Reshaping a helical minibinder for an archaeal helix-turn-helix protein

The starting design is a 93-residue minibinder that lays its first two helices against an HTH cro/C1-type domain-containing protein from Archaea.

Target sequence: MQMLCEKLAKFSIPAVRIAVSDTLYGNYKFSQETIASKLGVAQPAVYKYLRGKYSERVSMVTNFIKSNGIHEPIAKAIISGSDTLKVQEMIERLASSRKVSAYCNSLIKSGK

Starting design: SRKKIKRLISRLKEFINDFYKKYEEELKNKRFAELFDSLVDLLDELMFLSSKESVKKRVKEARKEFKENFSSKLSKEIDEIFDHFEEIVELLS

Predicted structure:
């Protein structure tokens, strides 16, 4: 079993970022460069997020996040002009939340 | 401190953005693109890795592979990127 910090780095944080990116790009027509700036990530990370260049496990966590609307407060904060540090803190908090962590743990235990 | 680490990560993102734009043609090469994708993944994971030694090992391995697969004209920029990675690793405990 991977440690919690590694689960956050490999699955939960990327999954939240992907869900937010999909919303900003698809629904609000933000450029990939603007999305990267708002998320505080390198531009090529957003290119990967939007092209589906991530593991099946990240994809499953992303779908869980989207289905439960967990990413929506972060998208709203970005649209409202929150700074990058605030957005990053929100992402970390929601990615480490009990709900997301429990789902990630269930996937790891099931071998998926 | 966490604030200093975030500033260093921000500078590393700038280097990676500049590198990505500058070497667009090289990124058409599959091996180059794979190595670059792994670098981006490492940056995204940097703050959340549980072991300083694990991160240190990954940075060293990535640095070796980049230098083995790229021309000498990239050497300065590759060194600068990985020097930043190593500085951040030393601040993590």
């Amino acid at each position: 079993m991977q440690m919690l910090c590694e689960k956050l780095a490999k699955f939960s944080i990327p999954a939240v970022r992907i869900a937010v990116s999909d919303t900003l790009y698809g629904n609000y027509k933000f450029s990939q460069e603007t999305i990267a700036s708002k998320l505080g990530v390198a531009q090529p990370a957003v290119y990967k997020y939007l092209r589906g260049k991530y593991s099946e496990r990240v994809s499953m966590v992303t779908n869980f996040i989207k289905s439960n609307g967990i990413h929506e407060p972060i998208a709203k904060a970005i649209i409202s002009g929150s700074d990058t540090l605030k957005v990053q803190e929100m992402i970390e908090r929601l990615a480490s939340s009990r709900k997301v962590s429990a789902y990630c743990n269930s996937l790891i235990k099931s071998g998926k | 401190s966490r604030k200093k680490i975030k500033r260093l990560i921000s500078r590393l993102k700038e280097f990676i953005n500049d590198f990505y734009k500058k070497y667009e043609e090289e990124l058409k090469n599959k091996r180059f693109a794979e190595l670059f994708d792994s670098l981006v993944d490492l940056l995204d994971e940097l703050m959340f890795l549980s072991s300083k030694e694990s991160v240190k090992k990954r940075v060293k391995e990535a640095r070796k592979e980049f230098k083995e697969n790229f021309s000498s004209k990239l050497s300065k920029e590759i060194d600068e990127i990985f020097d930043h990675f190593e500085e951040i690793v030393e601040l993590l405990s």

On the binder's first helix, Lys13 and Asn17 hydrogen-bond to the target's backbone at Gly40 and Gln43. The binder's Ile16, Tyr20, Phe36 and Val40 gather around target Pro44. Along the second helix, Asp37, Asp41 and Asp44 form salt bridges with the target's Lys53, Lys48 and Arg17, respectively, while binder Phe48 rests against target Ala9, Ile13 and Glu92. All structures and binding changes here come from a computer model judging predicted interfaces, not from measurements.

Round 1 tries Asp37Trp + Asp41Trp + Leu49Phe on the binder, and the result ranks far lower than the start. Both aspartates give up salt bridges to target lysines, whereas Leu49, in a loop, only grazes target Glu6 to begin with. The model cannot place the variant reliably. Trading complementary charges for bulky rings is a plausible cause, though the replacements are not tested separately.

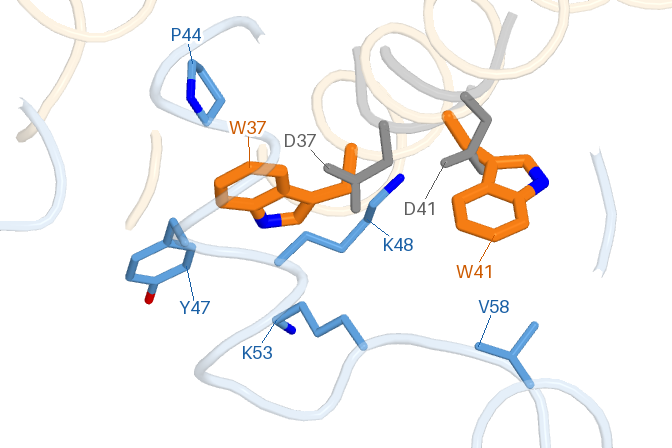
Asp37Trp and Asp41Trp near target Lys48 and Lys53, with old side chains in gray, new ones in orange and target residues in blue. Each close-up shows one of several predicted models, with close polar atoms joined by dashes; the discussion ignores those that don't recur across predictions.

In round 2, Lys13Glu is predicted to be very harmful. The lysine lies against target Gly40 and Val41 and hydrogen-bonds to the Gly40 backbone; with glutamate, no dependable complex emerges. A charged glutamate side chain cannot donate a hydrogen bond, which may make it a poor partner for this target loop.

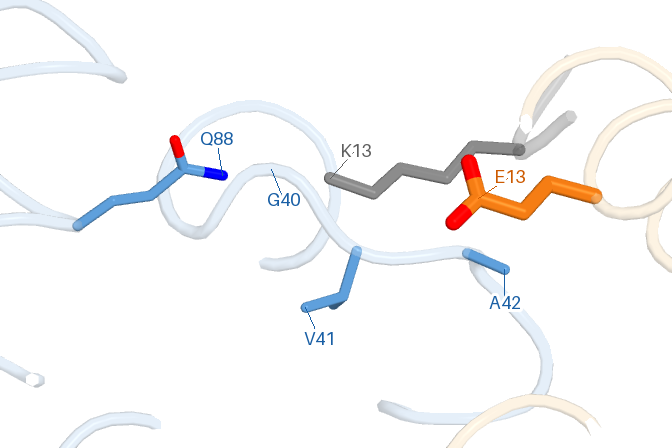
Lys13Glu beside target Gly40, Val41 and Ala42.

Round 3 combines Tyr20Val + Val40Met + Leu49Val and is far inferior by the score. In the starting design, Tyr20 touches target Pro44 and Tyr47, and Val40 fits against target Pro44, Ala45 and Lys48. The variant's placement is uncertain, but shrinking one side chain while lengthening the other could spoil the fit around the proline.

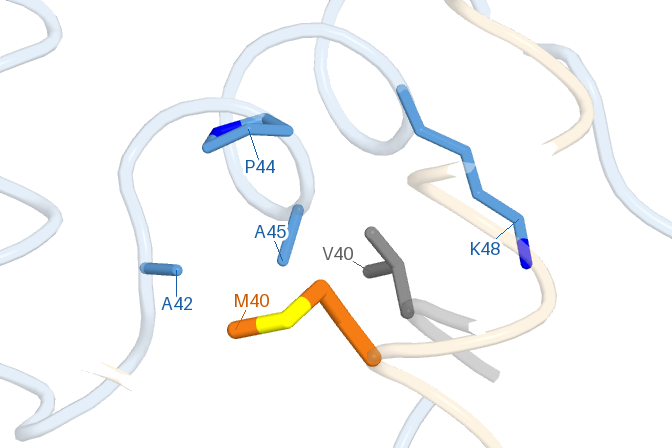
Val40Met with target Pro44, Ala45 and Lys48.

With Asp37Gly + Glu45Trp + Ser50Leu, the round 4 design is much less likely to bind, by the model, and has no convincing docked arrangement. Glycine removes the charge that pairs with target Lys53 and may loosen the second helix. The other replacements add bulk where Glu45 meets target Ala9 and Ser50 brushes target Glu6. Any of them could contribute.

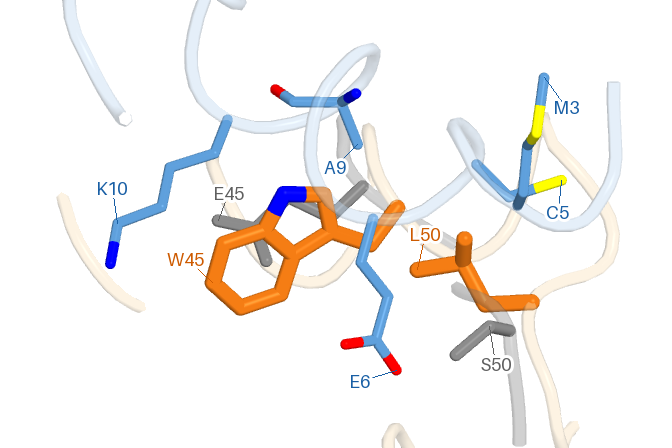
Ser50Leu and Glu45Trp near target Cys5, Glu6 and Ala9.

Round 5 makes the single replacement Lys13Asn, which ranks far higher. Asparagine keeps the hydrogen bond to the target's Gly40 backbone, and its packing shifts from Gly40 and Val41 to Val41 and Ala42. Binder Ile16 also gains contact with target Ala42. A shorter, neutral hydrogen-bond donor seems to let the helix settle more snugly against the loop. This design becomes the parent sequence, on which subsequent replacements are built and judged.

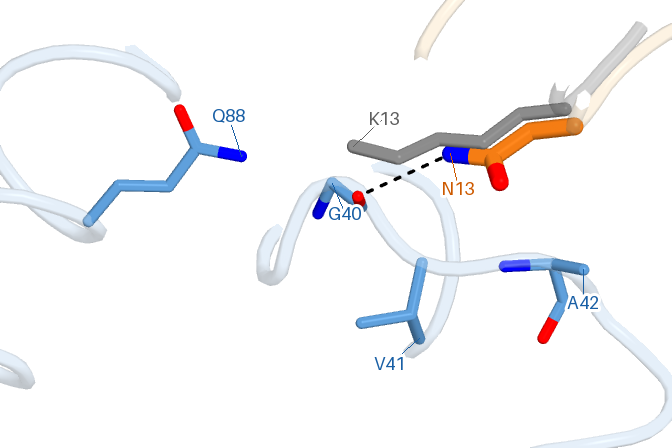
Lys13Asn alongside target Gly40, Val41 and Ala42.

In round 6, Asn13Phe is far inferior by the score. Phenylalanine has no side-chain donor to preserve the bond to target Gly40, and the model finds no trustworthy fit. Its ring may also be too large for the space beside target Val41 and Ala42.

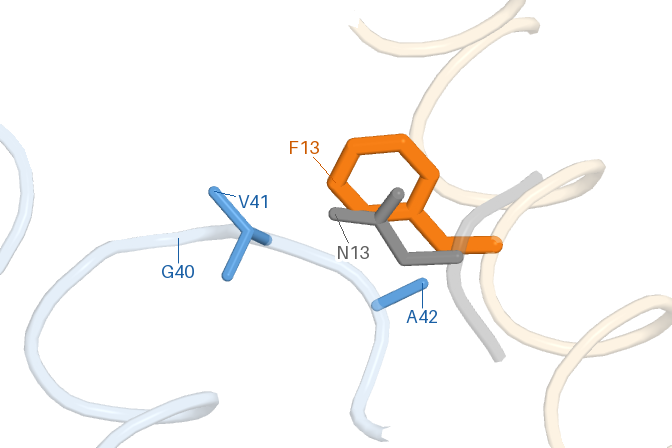
Asn13Phe next to target Gly40, Val41 and Ala42.

Round 7, Arg2Asn + Phe36Val + Val40Trp, is predicted to be strongly harmful. In the parent sequence, Arg2 on the first helix forms a salt bridge with target Glu92, while Phe36 and Val40 both touch target Pro44. The new contacts cannot be read with confidence. Lost charge pairing, a gap at position 36 and crowding at position 40 are all possible explanations.

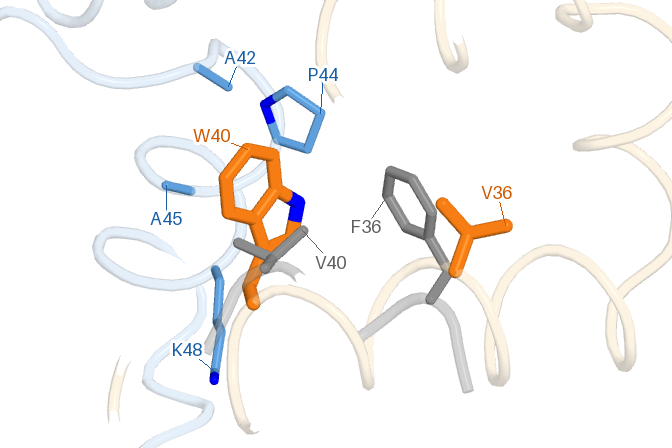
Val40Trp and Phe36Val around target Pro44, Ala45 and Lys48.

Round 8 tests Leu49Val alone, and it is predicted to be harmless but no improvement. Leucine's faint touch on target Glu6 gives way to no lasting contact, so this loop side chain appears to contribute little. That also points toward the replacements at positions 20 and 40 as the trouble in round 3. The parent sequence keeps leucine.

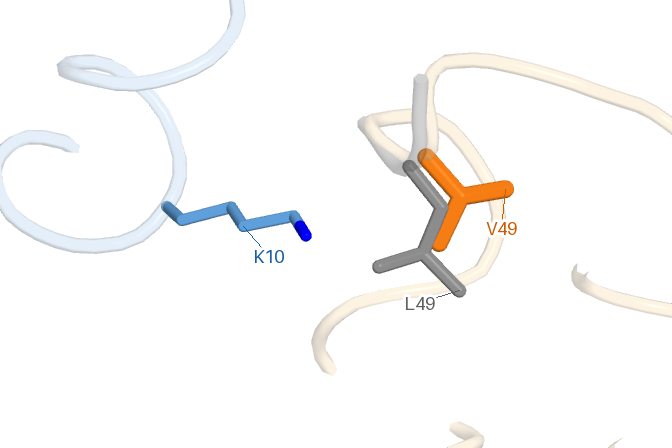
Leu49Val with target Lys10.

Ile16Tyr, in round 9, ranks far lower. Isoleucine sits against target Ala42 and Pro44, and with tyrosine the model no longer settles on a binding arrangement. The site probably suits a compact hydrophobic side chain better than a long ring with a polar tip.

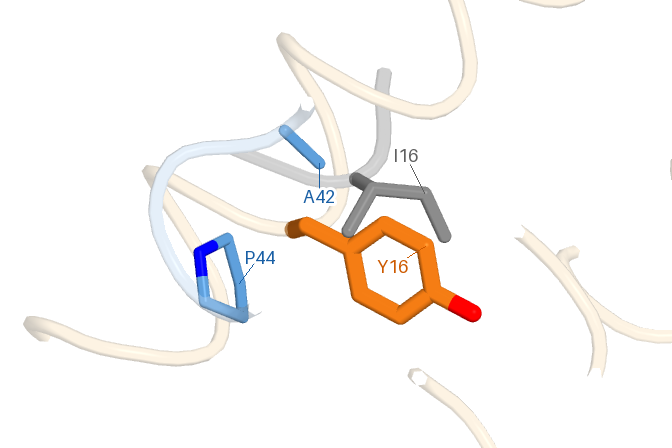
Ile16Tyr beside target Ala42 and Pro44.

Round 10 brings Phe36Leu + Leu43Gln + Leu49Lys, leaving the design much less likely to bind, by the model. Leu36 still meets target Pro44, and binder positions 43 and 49 still only skim the target. Elsewhere, binder Asp37 loses its salt bridge to target Lys53. That loss may matter, but these modest contact changes do not fully explain so large a drop.

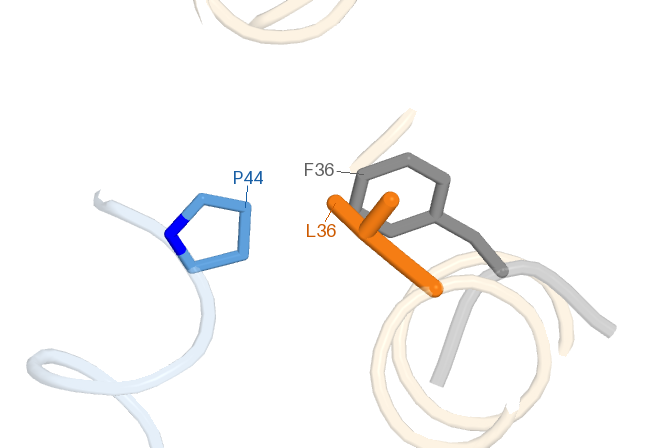
Phe36Leu next to target Pro44.

In round 11, Asn13His + Lys21Phe + Asp41Ala is markedly inferior by the score. Histidine puts a ring where asparagine bonds to target Gly40, and alanine removes the salt bridge to target Lys48; Lys21 has only a glancing contact with target Gln43 to lose. With no reliable structure for the variant, positions 13 and 41 are the likelier suspects, but neither is isolated.

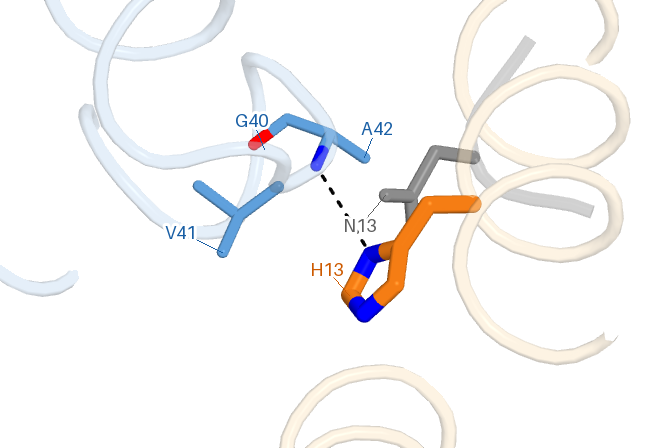
Asn13His near target Gly40, Val41 and Ala42.

Round 12 introduces Leu43His + Asp44Pro + Ser50Pro and ranks far lower. Asp44 pairs with target Arg17 and hydrogen-bonds to target Tyr49, whereas proline there hardly reaches the arginine. Binder His43 only grazes target Gly40 and Val41, and Pro50 picks up contact with target Met3. The lost polar interactions, along with proline's tendency to disrupt a helix, probably outweigh that gain.

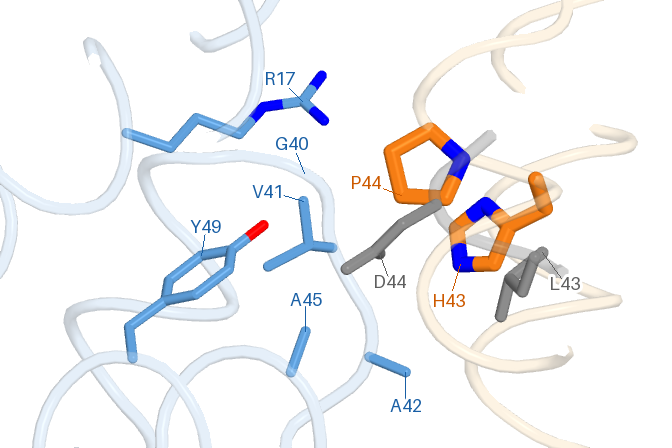
Asp44Pro and Leu43His with target Arg17, Gly40, Val41 and Tyr49.

Phe48Tyr + Ser51Asp + Ser54Lys, in round 13, is predicted to be helpful. Tyrosine retains the ring's packing against target Ala9, Ile13 and Glu92 and adds a hydrogen bond to Glu92. In the binder's loop, Asp51 gives up serine's light touch on target Gln2 and Glu6, which Lys54 on the third helix now brushes. Binder Lys6 and Glu45 also gain packing against target Gln88 and Ala9, respectively. The new hydrogen bond is an appealing explanation, but the credit belongs to the set, and all three replacements enter the parent sequence.

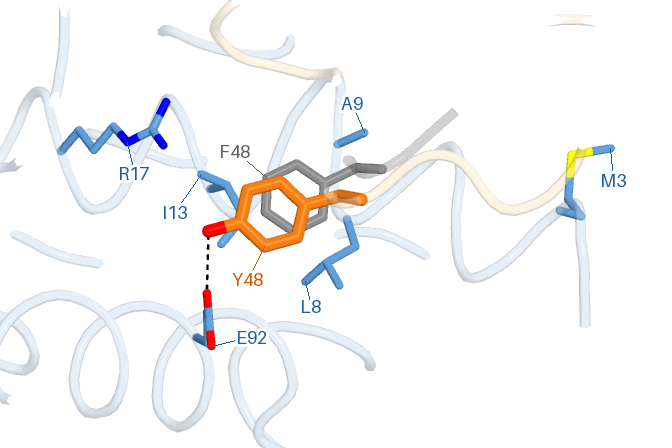
Phe48Tyr among target Ala9, Ile13 and Glu92.

In round 14, Glu14Lys ranks about level with the parent sequence. Neither side chain makes a persistent target contact from this spot on the first helix, which may be why even a charge reversal is tolerated. The replacement is not kept.

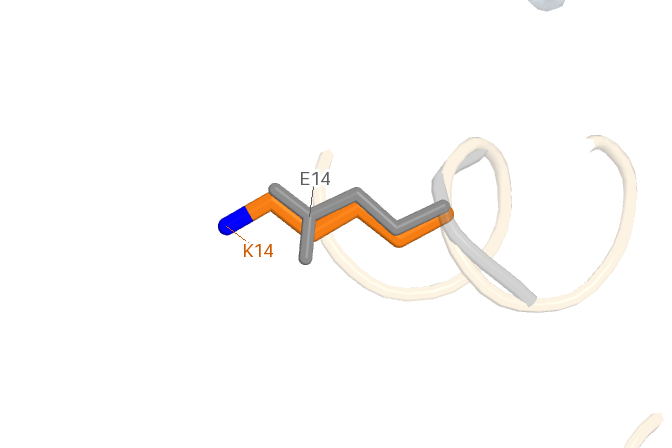
Glu14Lys on the binder, with no target residue close enough to draw.

Round 15 tries Asn17Gln, which is predicted to be very harmful. Asparagine lies against target Gln43 and hydrogen-bonds to its backbone, while the glutamine variant cannot be docked with confidence. Both carry an amide, and glutamine is just one methylene longer, so the interaction seems to depend on precise reach.

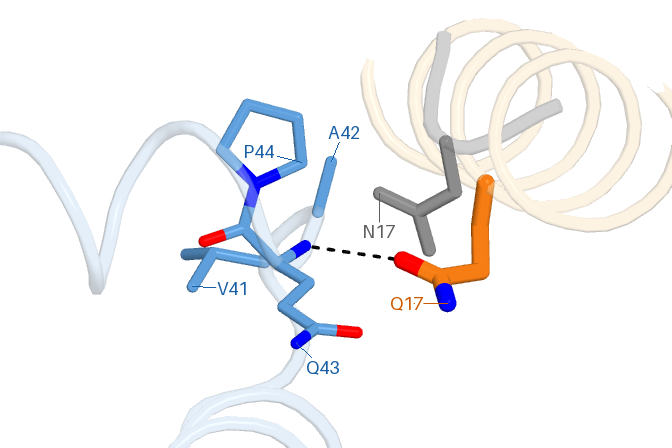
Asn17Gln beside target Ala42, Gln43 and Pro44.

In round 16, Arg31Lys + Met47Ala + Leu49Val is inferior by the score. Position 31 has no stable target contact either way, position 47 trades a faint touch on target Glu92 for one on Arg17, and position 49 stops grazing target Ala9. The clearer changes are indirect: binder Tyr48 gains contact with target Lys10 but loses its hydrogen bond to Glu92, and the Lys6 and Glu45 packing from round 13 disappears. Met47 may help position its neighbor, though this combination cannot establish that.

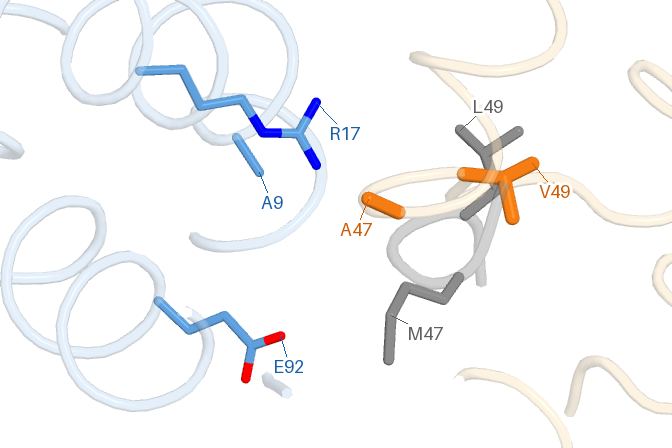
Leu49Val and Met47Ala near target Ala9, Arg17 and Glu92.

Ser72Lys, in round 17, leaves the ranking essentially unchanged. On the fourth helix, neither serine nor lysine engages the target steadily. Binder Asp37 loses its packing against target Lys48, with no evident cost, and the parent sequence stays as it is.

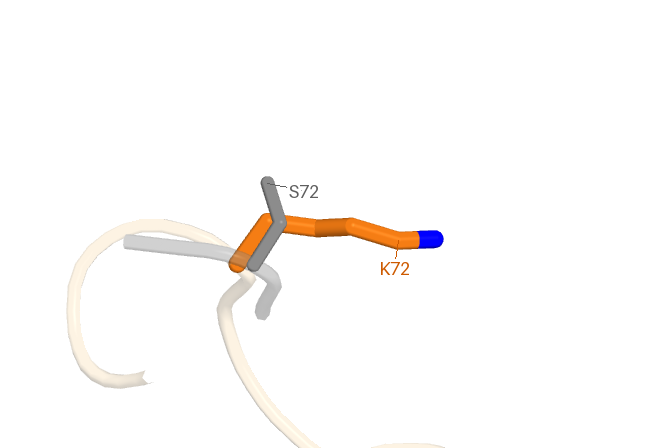
Ser72Lys on the binder, with no target residue near enough to be shown.

The best design overall is the one from round 13, carrying Lys13Asn + Phe48Tyr + Ser51Asp + Ser54Lys. It ranks far higher than the start, and its interface is predicted with confidence.

Final design: SRKKIKRLISRLNEFINDFYKKYEEELKNKRFAELFDSLVDLLDELMYLSDKEKVKKRVKEARKEFKENFSSKLSKEIDEIFDHFEEIVELLS

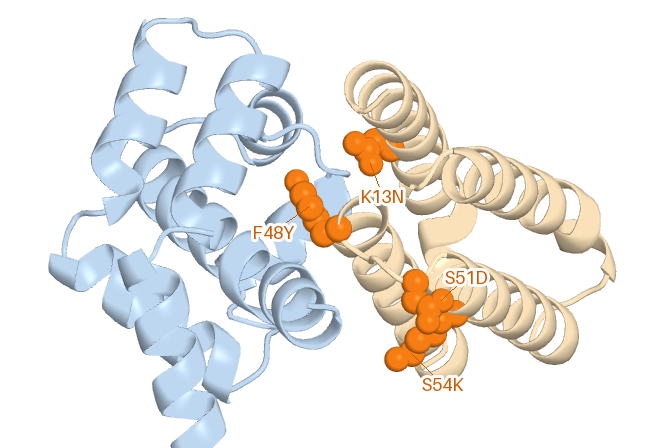
The whole final complex, with the target in pale blue, the binder in pale orange and the side chains that differ from the start as orange spheres.

Against this target, the predictions favor short, neutral amides facing the backbone from Gly40 to Gln43. Asparagine at binder position 13 does far better than lysine, glutamate or phenylalanine, and at position 17 it does far better than glutamine. Around target Pro44, they favor a close-fitting hydrophobic group made of the binder's Ile16, Tyr20, Phe36 and Val40. Every variant that resizes one of these ranks far lower, although only position 16 is tested alone.

Along the binder's second helix, the favored designs keep aspartates at 37, 41 and 44 opposite target Lys53, Lys48 and Arg17. They also keep an aromatic ring at binder position 48, where tyrosine can hydrogen-bond to target Glu92, a residue that binder Arg2 and Lys6 also pair with in the final design. The evidence for these preferences comes from contacts and combined replacements. Binder positions 14, 49 and 72 tolerate the single replacements tried but gain nothing from them. The changes to avoid, by these predictions, are extra bulk against the target's Gly40 to Pro44 stretch, loss of the acidic partners for its basic residues, and probably proline within the contacting helix.